Researcher: The target is an alpha/beta hydrolase family protein from Actinomycetes, possibly just one domain of it.

The target sequence is MLVHGGGHGAWAFERLTPLLVQEGHYVVARDLPGHGLRARVPRSYTTRPLHAQEFAHEPSPIAHLRLADYRDQVIATVRRLAERMPDREIVLLGHSMAGLILNEVGEAVPELIGRLVYLSAWMTGDGTAFTDYMSEPEFATGLIPSILLADPAVAGALRMDFRSNDPGYRAGVKAAFAADVEDDEWDAIANLLSPDTPAGPLAERVTVTADRWGRIPRTYICCTNDQALPLPAQHRFVKEADHHTPGNPTDVRELPTSHSPFASAPDQLAEALLQL

The starting design, a 65-residue minibinder, is SRAARGLQVMSFFTKLAKKLARREERGEGADNEEILARFLALARRFRDEGDAEAKREIERLIASL

In silico complex, binder last:
């Protein structure tokens, strides 16, 4: 099962999915609440030219979403897969923010998960929120805060303008998420991105215990040129997880990509996943 | 609550990051690492301990940029 990050949707795995299916894998990717075909965008987002003050202050239509809303949907899908295919091992992959979902799902139903795969994802420590890490040196060089166009505490979301015609802003967004994607291809991807990611899940604490989450074999796929989640931050997640579960160390793999290898290097990503 | 302070730190960081990026573009970014280090220390005190003086110092720091 493939779980997308903030602002994305199941569409993110369009190139990866057939590469895995060709090798005999059953692949499921679904839109999280408030994303993809379930996206609800602020009214100001569809107004052009963009009214900067309205966009900065409009309450997000998805501000109510919590980590449990995401966790429960993924658990329901995993249970259905386990029932349908009881003789198959479930691999649960999460990109970026979806690391929080993998943490919660792994803690809740460890017996259903054969492997967790963190693709440059927020593999945060027991009892922590992602906002605990944002003030740490390894995370502070990430570009996402510089491209937010609303106050997350006011809007209830991390908010970006993926339809901006400002060349400086567009360059900043591409640098953060997809530096190694061709410009025409990035324009297509940006057209599919949703402006809002709910802020609540980032401030919620996760539970990952040695006896539940910690029993599951895990892989961390580092994106070495990532400017949304810097490589030192990825290394810190691995180091903390290995310290927490010394008898179950993380299997670490590397891709020489931006934050978005599913777009820039789908064949390399598929090759890494097929070797698991 | 700690969750609410976490969101406030993210909001402060968003404002700081934009100011530091503009300073870099203007060739005025020589002390950006020191400014960032000061912010991170204050943010930890505010987030973890609810230190109201750390919050005020963050606000003054951002306003000074």
């Amino acid at each position: 099962m493939l779980v997308h990050g903030g602002g994305h949707g199941a569409w993110a795995f369009e190139r990866l999915t057939p590469l895995l299916v060709q090798e005999g894998h059953y692949v499921v990717a679904r839109d999280l609440p408030g994303h993809g075909l379930r996206a609800r965008v602020p009214r100001s987002y569809t107004t052009r030219p963009l009214h900067a003050q309205e966009f900065a202050h409009e309450p997000s239509p998805i501000a109510h979403l919590r980590l449990a809303d995401y966790r429960d949907q993924v658990i329901a899908t995993v249970r259905r897969l386990a029932e349908r295919m009881p003789d198959r091992e479930i691999v649960l992959l999460g990109h970026s923010m979806a690391g929080l979902i993998l943490n919660e799902v792994g803690e809740a139903v460890p017996e259903l998960i054969g492997r967790l795969v963190y693709l440059s994802a927020w593999m945060t420590g027991d009892g922590t929120a992602f906002t605990d890490y944002m003030s740490e040196p390894e995370f502070a060089t990430g570009l996402i805060p510089s491209i937010l166009l609303a106050d997350p505490a006011v809007a209830g979301a991390l908010r970006m303008d993926f339809r901006s015609n400002d060349p400086g802003y567009r360059a900043g967004v591409k640098a953060a998420f997809a530096a190694d994607v061709e410009d025409d291809e990035w324009d297509a991807i940006a057209n599919l991105l949703s402006p809002d990611t709910p802020a609540g899940p980032l401030a919620e604490r996760v539970t990952v215990t040695a006896d539940r989450w910690g029993r599951i074999p895990r892989t961390y796929i580092c994106c070495t040129n990532d400017q949304a989640l810097p490589l030192p931050a990825q290394h810190r997640f691995v180091k903390e997880a290995d310290h927490h579960t010394p008898g179950n160390p993380t299997d670490v793999r590397e891709l020489p990509t931006s934050h978005s290898p599913f777009a820039s290097a789908p064949d390399q990503l598929a090759e890494a996943l097929l070797q698991l | 609550s700690r969750a609410a302070r976490g969101l406030q730190v993210m909001s402060f960081f968003t404002k700081l990051a934009k100011k530091l990026a503009r300073r870099e573009e203007r060739g005025e970014g020589a002390d950006n690492e020191e400014i960032l280090a000061r912010f991170l220390a204050l943010a930890r005190r505010f987030r973890d301990e609810g230190d109201a003086e750390a919050k005020r110092e963050i606000e003054r720091l951002i306003a000074s940029l």

Where does it sit?

Modeller: Its first two helices lie against the target's helices and loops from T131 to A153, along with strand residue L158 and the stretch from A199 to R205. All structures and binding outcomes here are computed rather than measured.

Researcher: Does R to K at position 44 of the binder improve binding?

Modeller: No, it's predicted to be roughly neutral. R44, on helix 2, forms a salt bridge with the target's E136, which the shorter lysine only grazes. That bridge seems dispensable, and the starting design remains the running best.

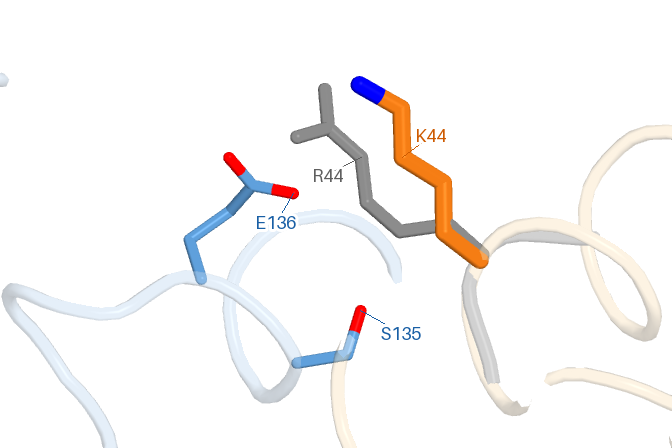
R to K at position 44 beside the target's S135 and E136, with the old side chain gray, the new one orange and target residues blue. In every panel, a dashed line is a polar contact in that particular model; the discussion ignores those that don't recur across predictions.

Researcher: Rate F to E at position 13: helps, hurts, or neutral?

Modeller: Neutral, by prediction. F13, on helix 1, rests against the target's A140 and P145, while glutamate keeps only P145. Elsewhere, the binder's M10 reaches the target's L202 and its L40 leaves A140. The aromatic ring appears unnecessary, but the substitution isn't kept.

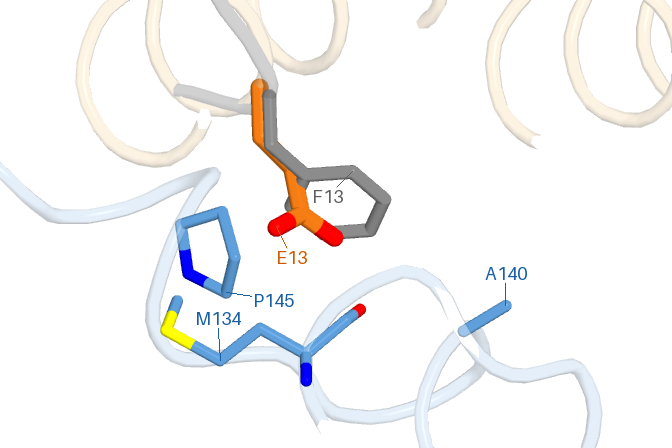
F to E at position 13, with the target's M134, A140 and P145.

Researcher: Assess whether M to R at position 10 damages binding.

Modeller: It does; predicted binding suffers badly. M10, on helix 1, nestles among the target's M134, P152 and L158. With arginine, the binder has no reliable placement, so there are no new contacts to read. Burying a charge in that nonpolar pocket is probably too costly.

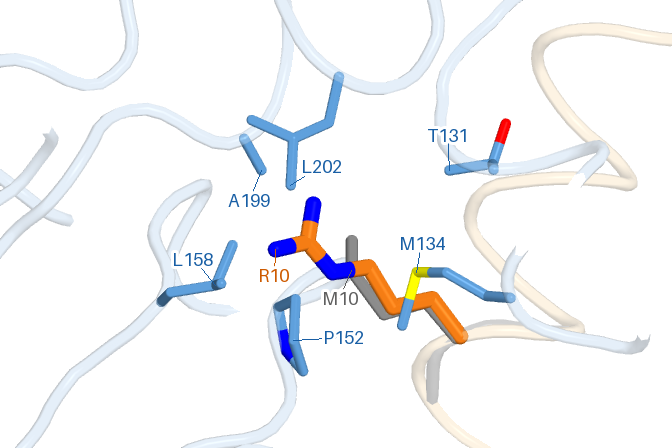
M to R at position 10, laid onto the earlier design's pose, with the target's T131, M134, P152, L158, A199 and L202.

Researcher: What is the net effect of F to Y at position 13?

Modeller: A net loss in predicted binding. Tyrosine keeps the target's P145, adds M134 and hydrogen-bonds to the backbone of A140, while the binder's L40 loses A140. Those contacts don't explain the loss, though a longer rigid side chain may be awkward to fit. F13 stays.

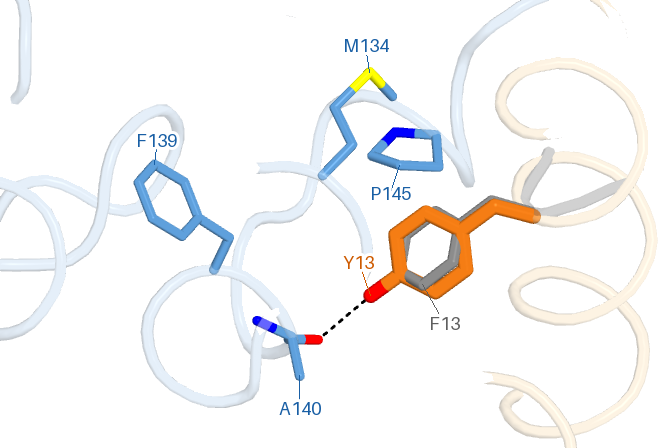
F to Y at position 13, with the target's M134, F139, A140 and P145.

Researcher: After S to D at position 11, how well does this binder bind?

Modeller: Probably less well than before, the prediction says. S11, on helix 1, hydrogen-bonds to the target's D151 and the backbone of A153. The aspartate variant yields no dependable pose. Plausibly it is too large for the spot, and its charge repels D151.

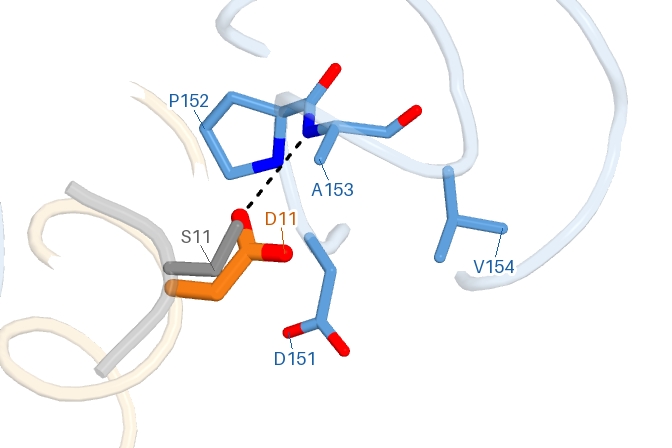
S to D at position 11, with the target's D151, P152, A153 and V154.

Researcher: Does A to E at position 41 improve binding?

Modeller: No, the computed result is about the same. Although this position is on helix 2, neither alanine nor glutamate makes lasting contact with the target, so the charge presumably faces solvent. The running best is unchanged.

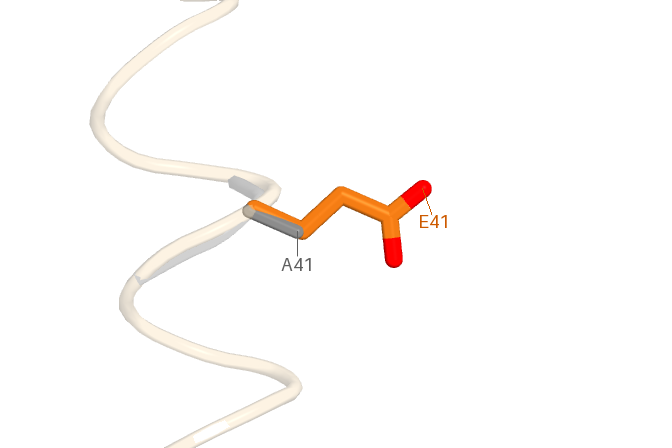
A to E at position 41, with no target residue close enough to draw.

Researcher: Rate R to A at position 47.

Modeller: Neutral in the model. R47, on helix 2, lies against the target's D132, forms a salt bridge with it, and hydrogen-bonds to its backbone and to S135. Alanine gives all that up, and the binder's R2 also loses its bridge to D132, while M10 picks up L202. These polar contacts may add little because water competes for them. We continue from the starting design.

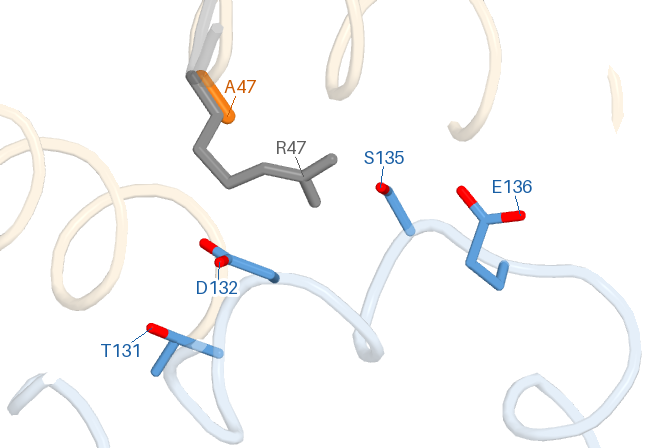
R to A at position 47, with the target's T131, D132, S135 and E136.

Researcher: Does S to G at position 11 damage binding?

Modeller: It doesn't; predicted binding improves. Glycine gives up serine's hydrogen bonds and just brushes the target's D151 and P152, while the binder's L7 now also packs against A153. Removing the side chain may let helix 1 settle closer, outweighing glycine's usual cost to a helix. This variant becomes the running best.

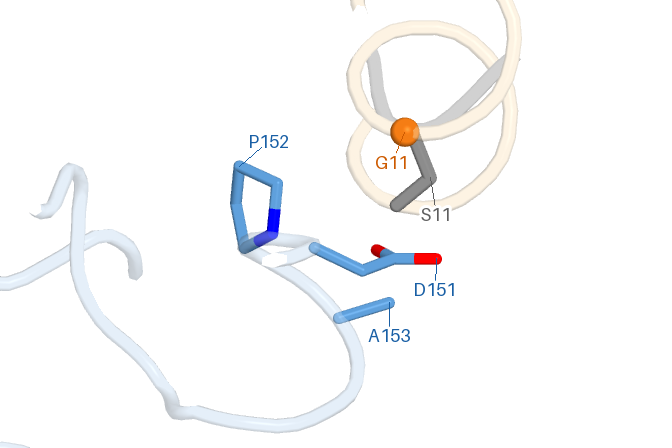
S to G at position 11, with the target's D151, P152 and A153.

Researcher: What is the net effect when that running best is altered by F to M at position 13?

Modeller: A net gain in modelled binding. In this background F13 touches the target's M134, A140 and P145, and methionine keeps M134 and P145. Losing a contact doesn't explain a gain, but flexibility might: bendable glutamate is tolerated here, whereas rigid tyrosine fares worse. Methionine is both bendable and nonpolar. M13 joins G11 in the running best.

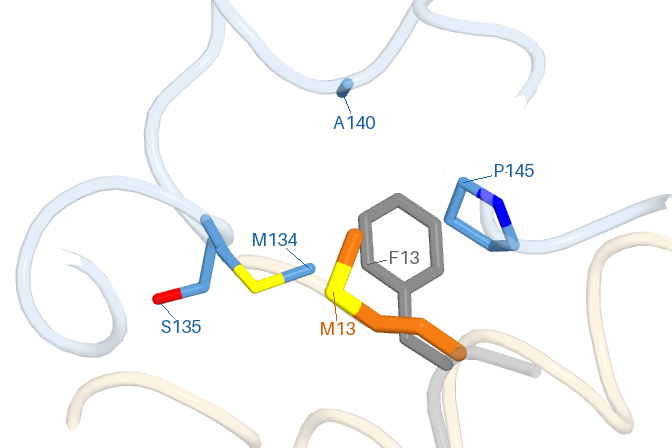
F to M at position 13, with the target's M134, S135, A140 and P145.

Researcher: After A to D at position 63, how well does it bind?

Modeller: It's expected to bind about as well as before. Position 63 is on helix 3, where neither residue engages the target steadily. The substitution isn't carried forward.

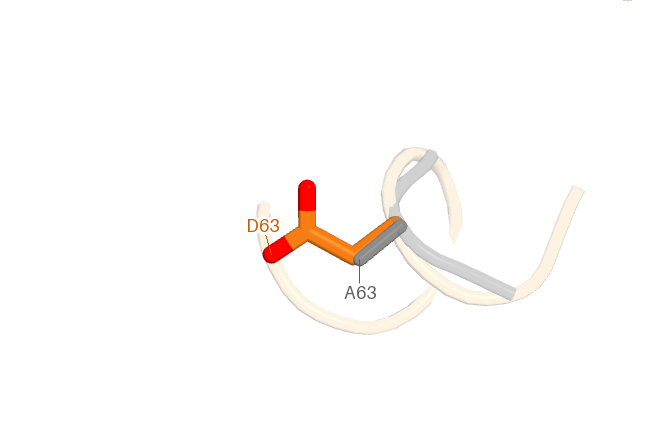
A to D at position 63, with no target residue near enough to appear.

Researcher: Does L to D at position 40 improve binding?

Modeller: Yes, according to the prediction. L40, on helix 2, leans on the target's S135 and A140. Aspartate lets go of A140 but stays against S135 and hydrogen-bonds to it. The binder's M13 and F39 now meet S135 too, and R44 packs against E136, although R47 loses its polar links to S135, E136 and the D132 backbone. A short polar side chain may suit this loop and let its neighbours close in. The running best now carries G11, M13 and D40.

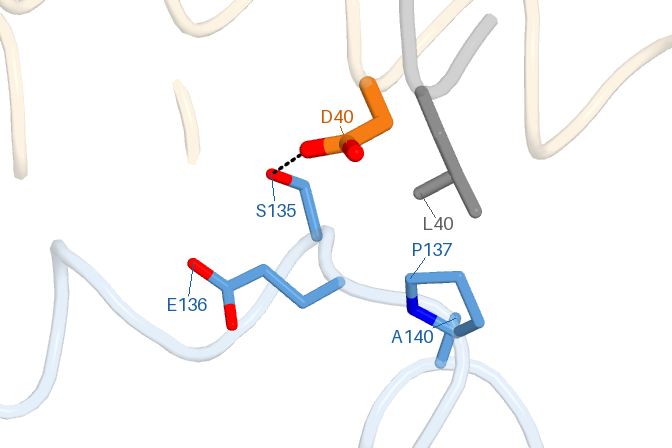
L to D at position 40, with the target's S135, E136, P137 and A140.

Researcher: Rate L to R at position 7.

Modeller: It hurts predicted binding greatly. L7, on helix 1, covers the target's A153, A199 and A203, and arginine holds only A153. The binder's M10 also trades L158 for T131. A patch of alanines offers a charge no partner, and the mismatch seems to disturb the adjoining pocket. L7 stays.

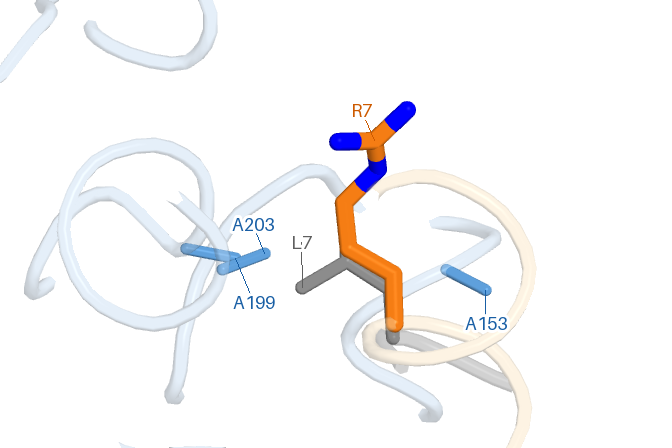
L to R at position 7, with the target's A153, A199 and A203.

Researcher: Assess whether G to A at position 6 damages binding.

Modeller: It does; computed binding suffers. G6, on helix 1, only skims the target's T131, whereas alanine presses on it. The binder's M10 gains T131 but loses L202, and D40 gains E136. Even one methyl group may hold the helix away from its best seat, so glycine is retained.

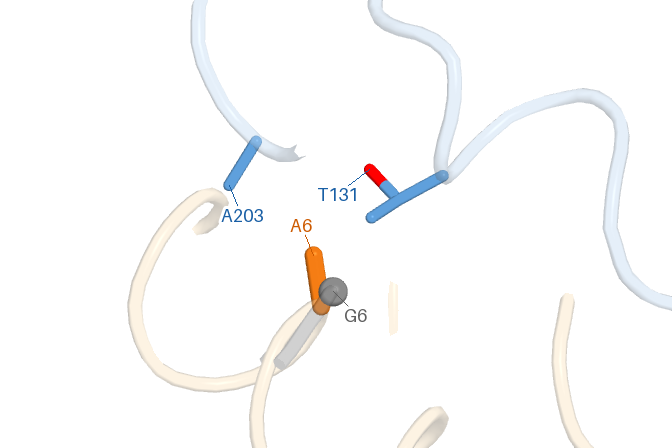
G to A at position 6, with the target's T131 and A203.

Researcher: What is the net effect of M to P at position 10?

Modeller: A large net loss in predicted binding. In the running best, M10 contacts the target's M134, P152, L158 and L202. With proline, no trustworthy pose emerges. Like arginine, it probably cannot supply the nonpolar filling this pocket needs, and it may also kink helix 1.

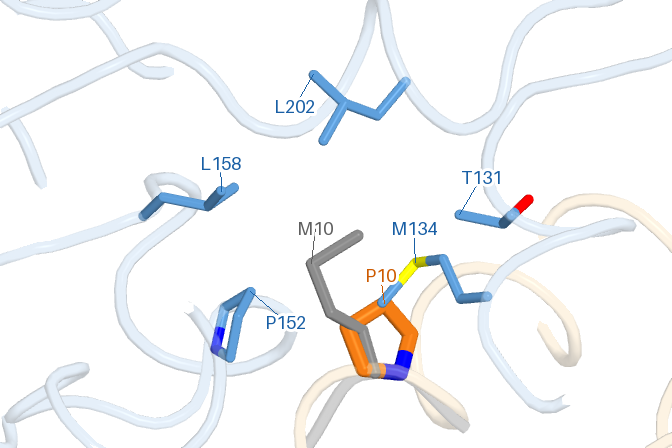
M to P at position 10, laid onto the earlier design's pose, with the target's T131, M134, P152, L158 and L202.

Researcher: After G to K at position 11, how well does it bind?

Modeller: The model suggests far less well than before. Where glycine scarcely meets the target's D151 and P152, lysine lies against D151 and forms a salt bridge with it, but the binder's L7 loses A153. Since both aspartate and lysine do poorly here, room probably matters more than charge.

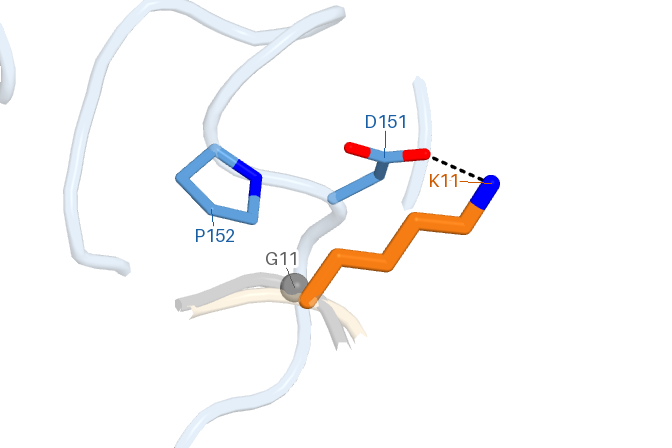
G to K at position 11, with the target's D151 and P152.

Researcher: Which design is best overall?

Modeller: The one combining S to G at position 11, F to M at position 13 and L to D at position 40. Its predicted binding is far better than the starting design's, and its interface is modelled with confidence.

Its sequence is SRAARGLQVMGFMTKLAKKLARREERGEGADNEEILARFDALARRFRDEGDAEAKREIERLIASL

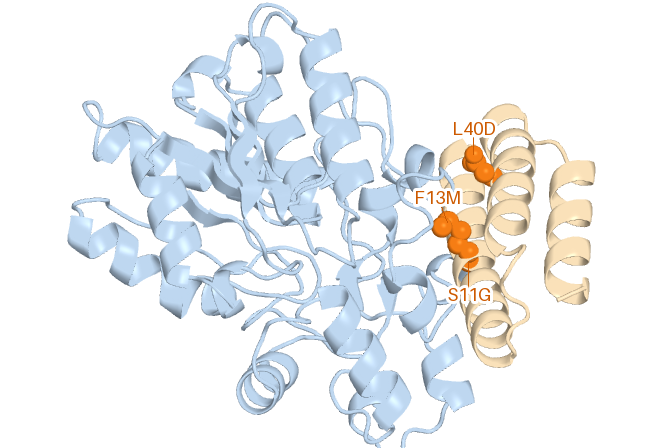
The whole final complex, with the target pale blue, the binder pale orange and side chains that differ from the start as orange spheres.

Researcher: What does this target want from a binder?

Modeller: The predictions favor nonpolar anchors on helix 1: leucine at position 7 over the target's A153, A199 and A203, and methionine at 10 among M134, P152, L158 and L202. They favor glycine at 6 and 11, where the helix passes close, and flexible methionine at 13 against M134 and P145. The binder's T14, A17, K18 and L36 also make contact, but are untested.

On helix 2, they favor aspartate over leucine at 40, hydrogen-bonded to the target's S135. The salt bridges from 44 and 47 look individually optional, and positions 41 and 63 tolerate a negative charge. Avoid arginine at 7 or 10, proline at 10, tyrosine at 13, and added bulk at 6 or 11, even when it offers a salt bridge.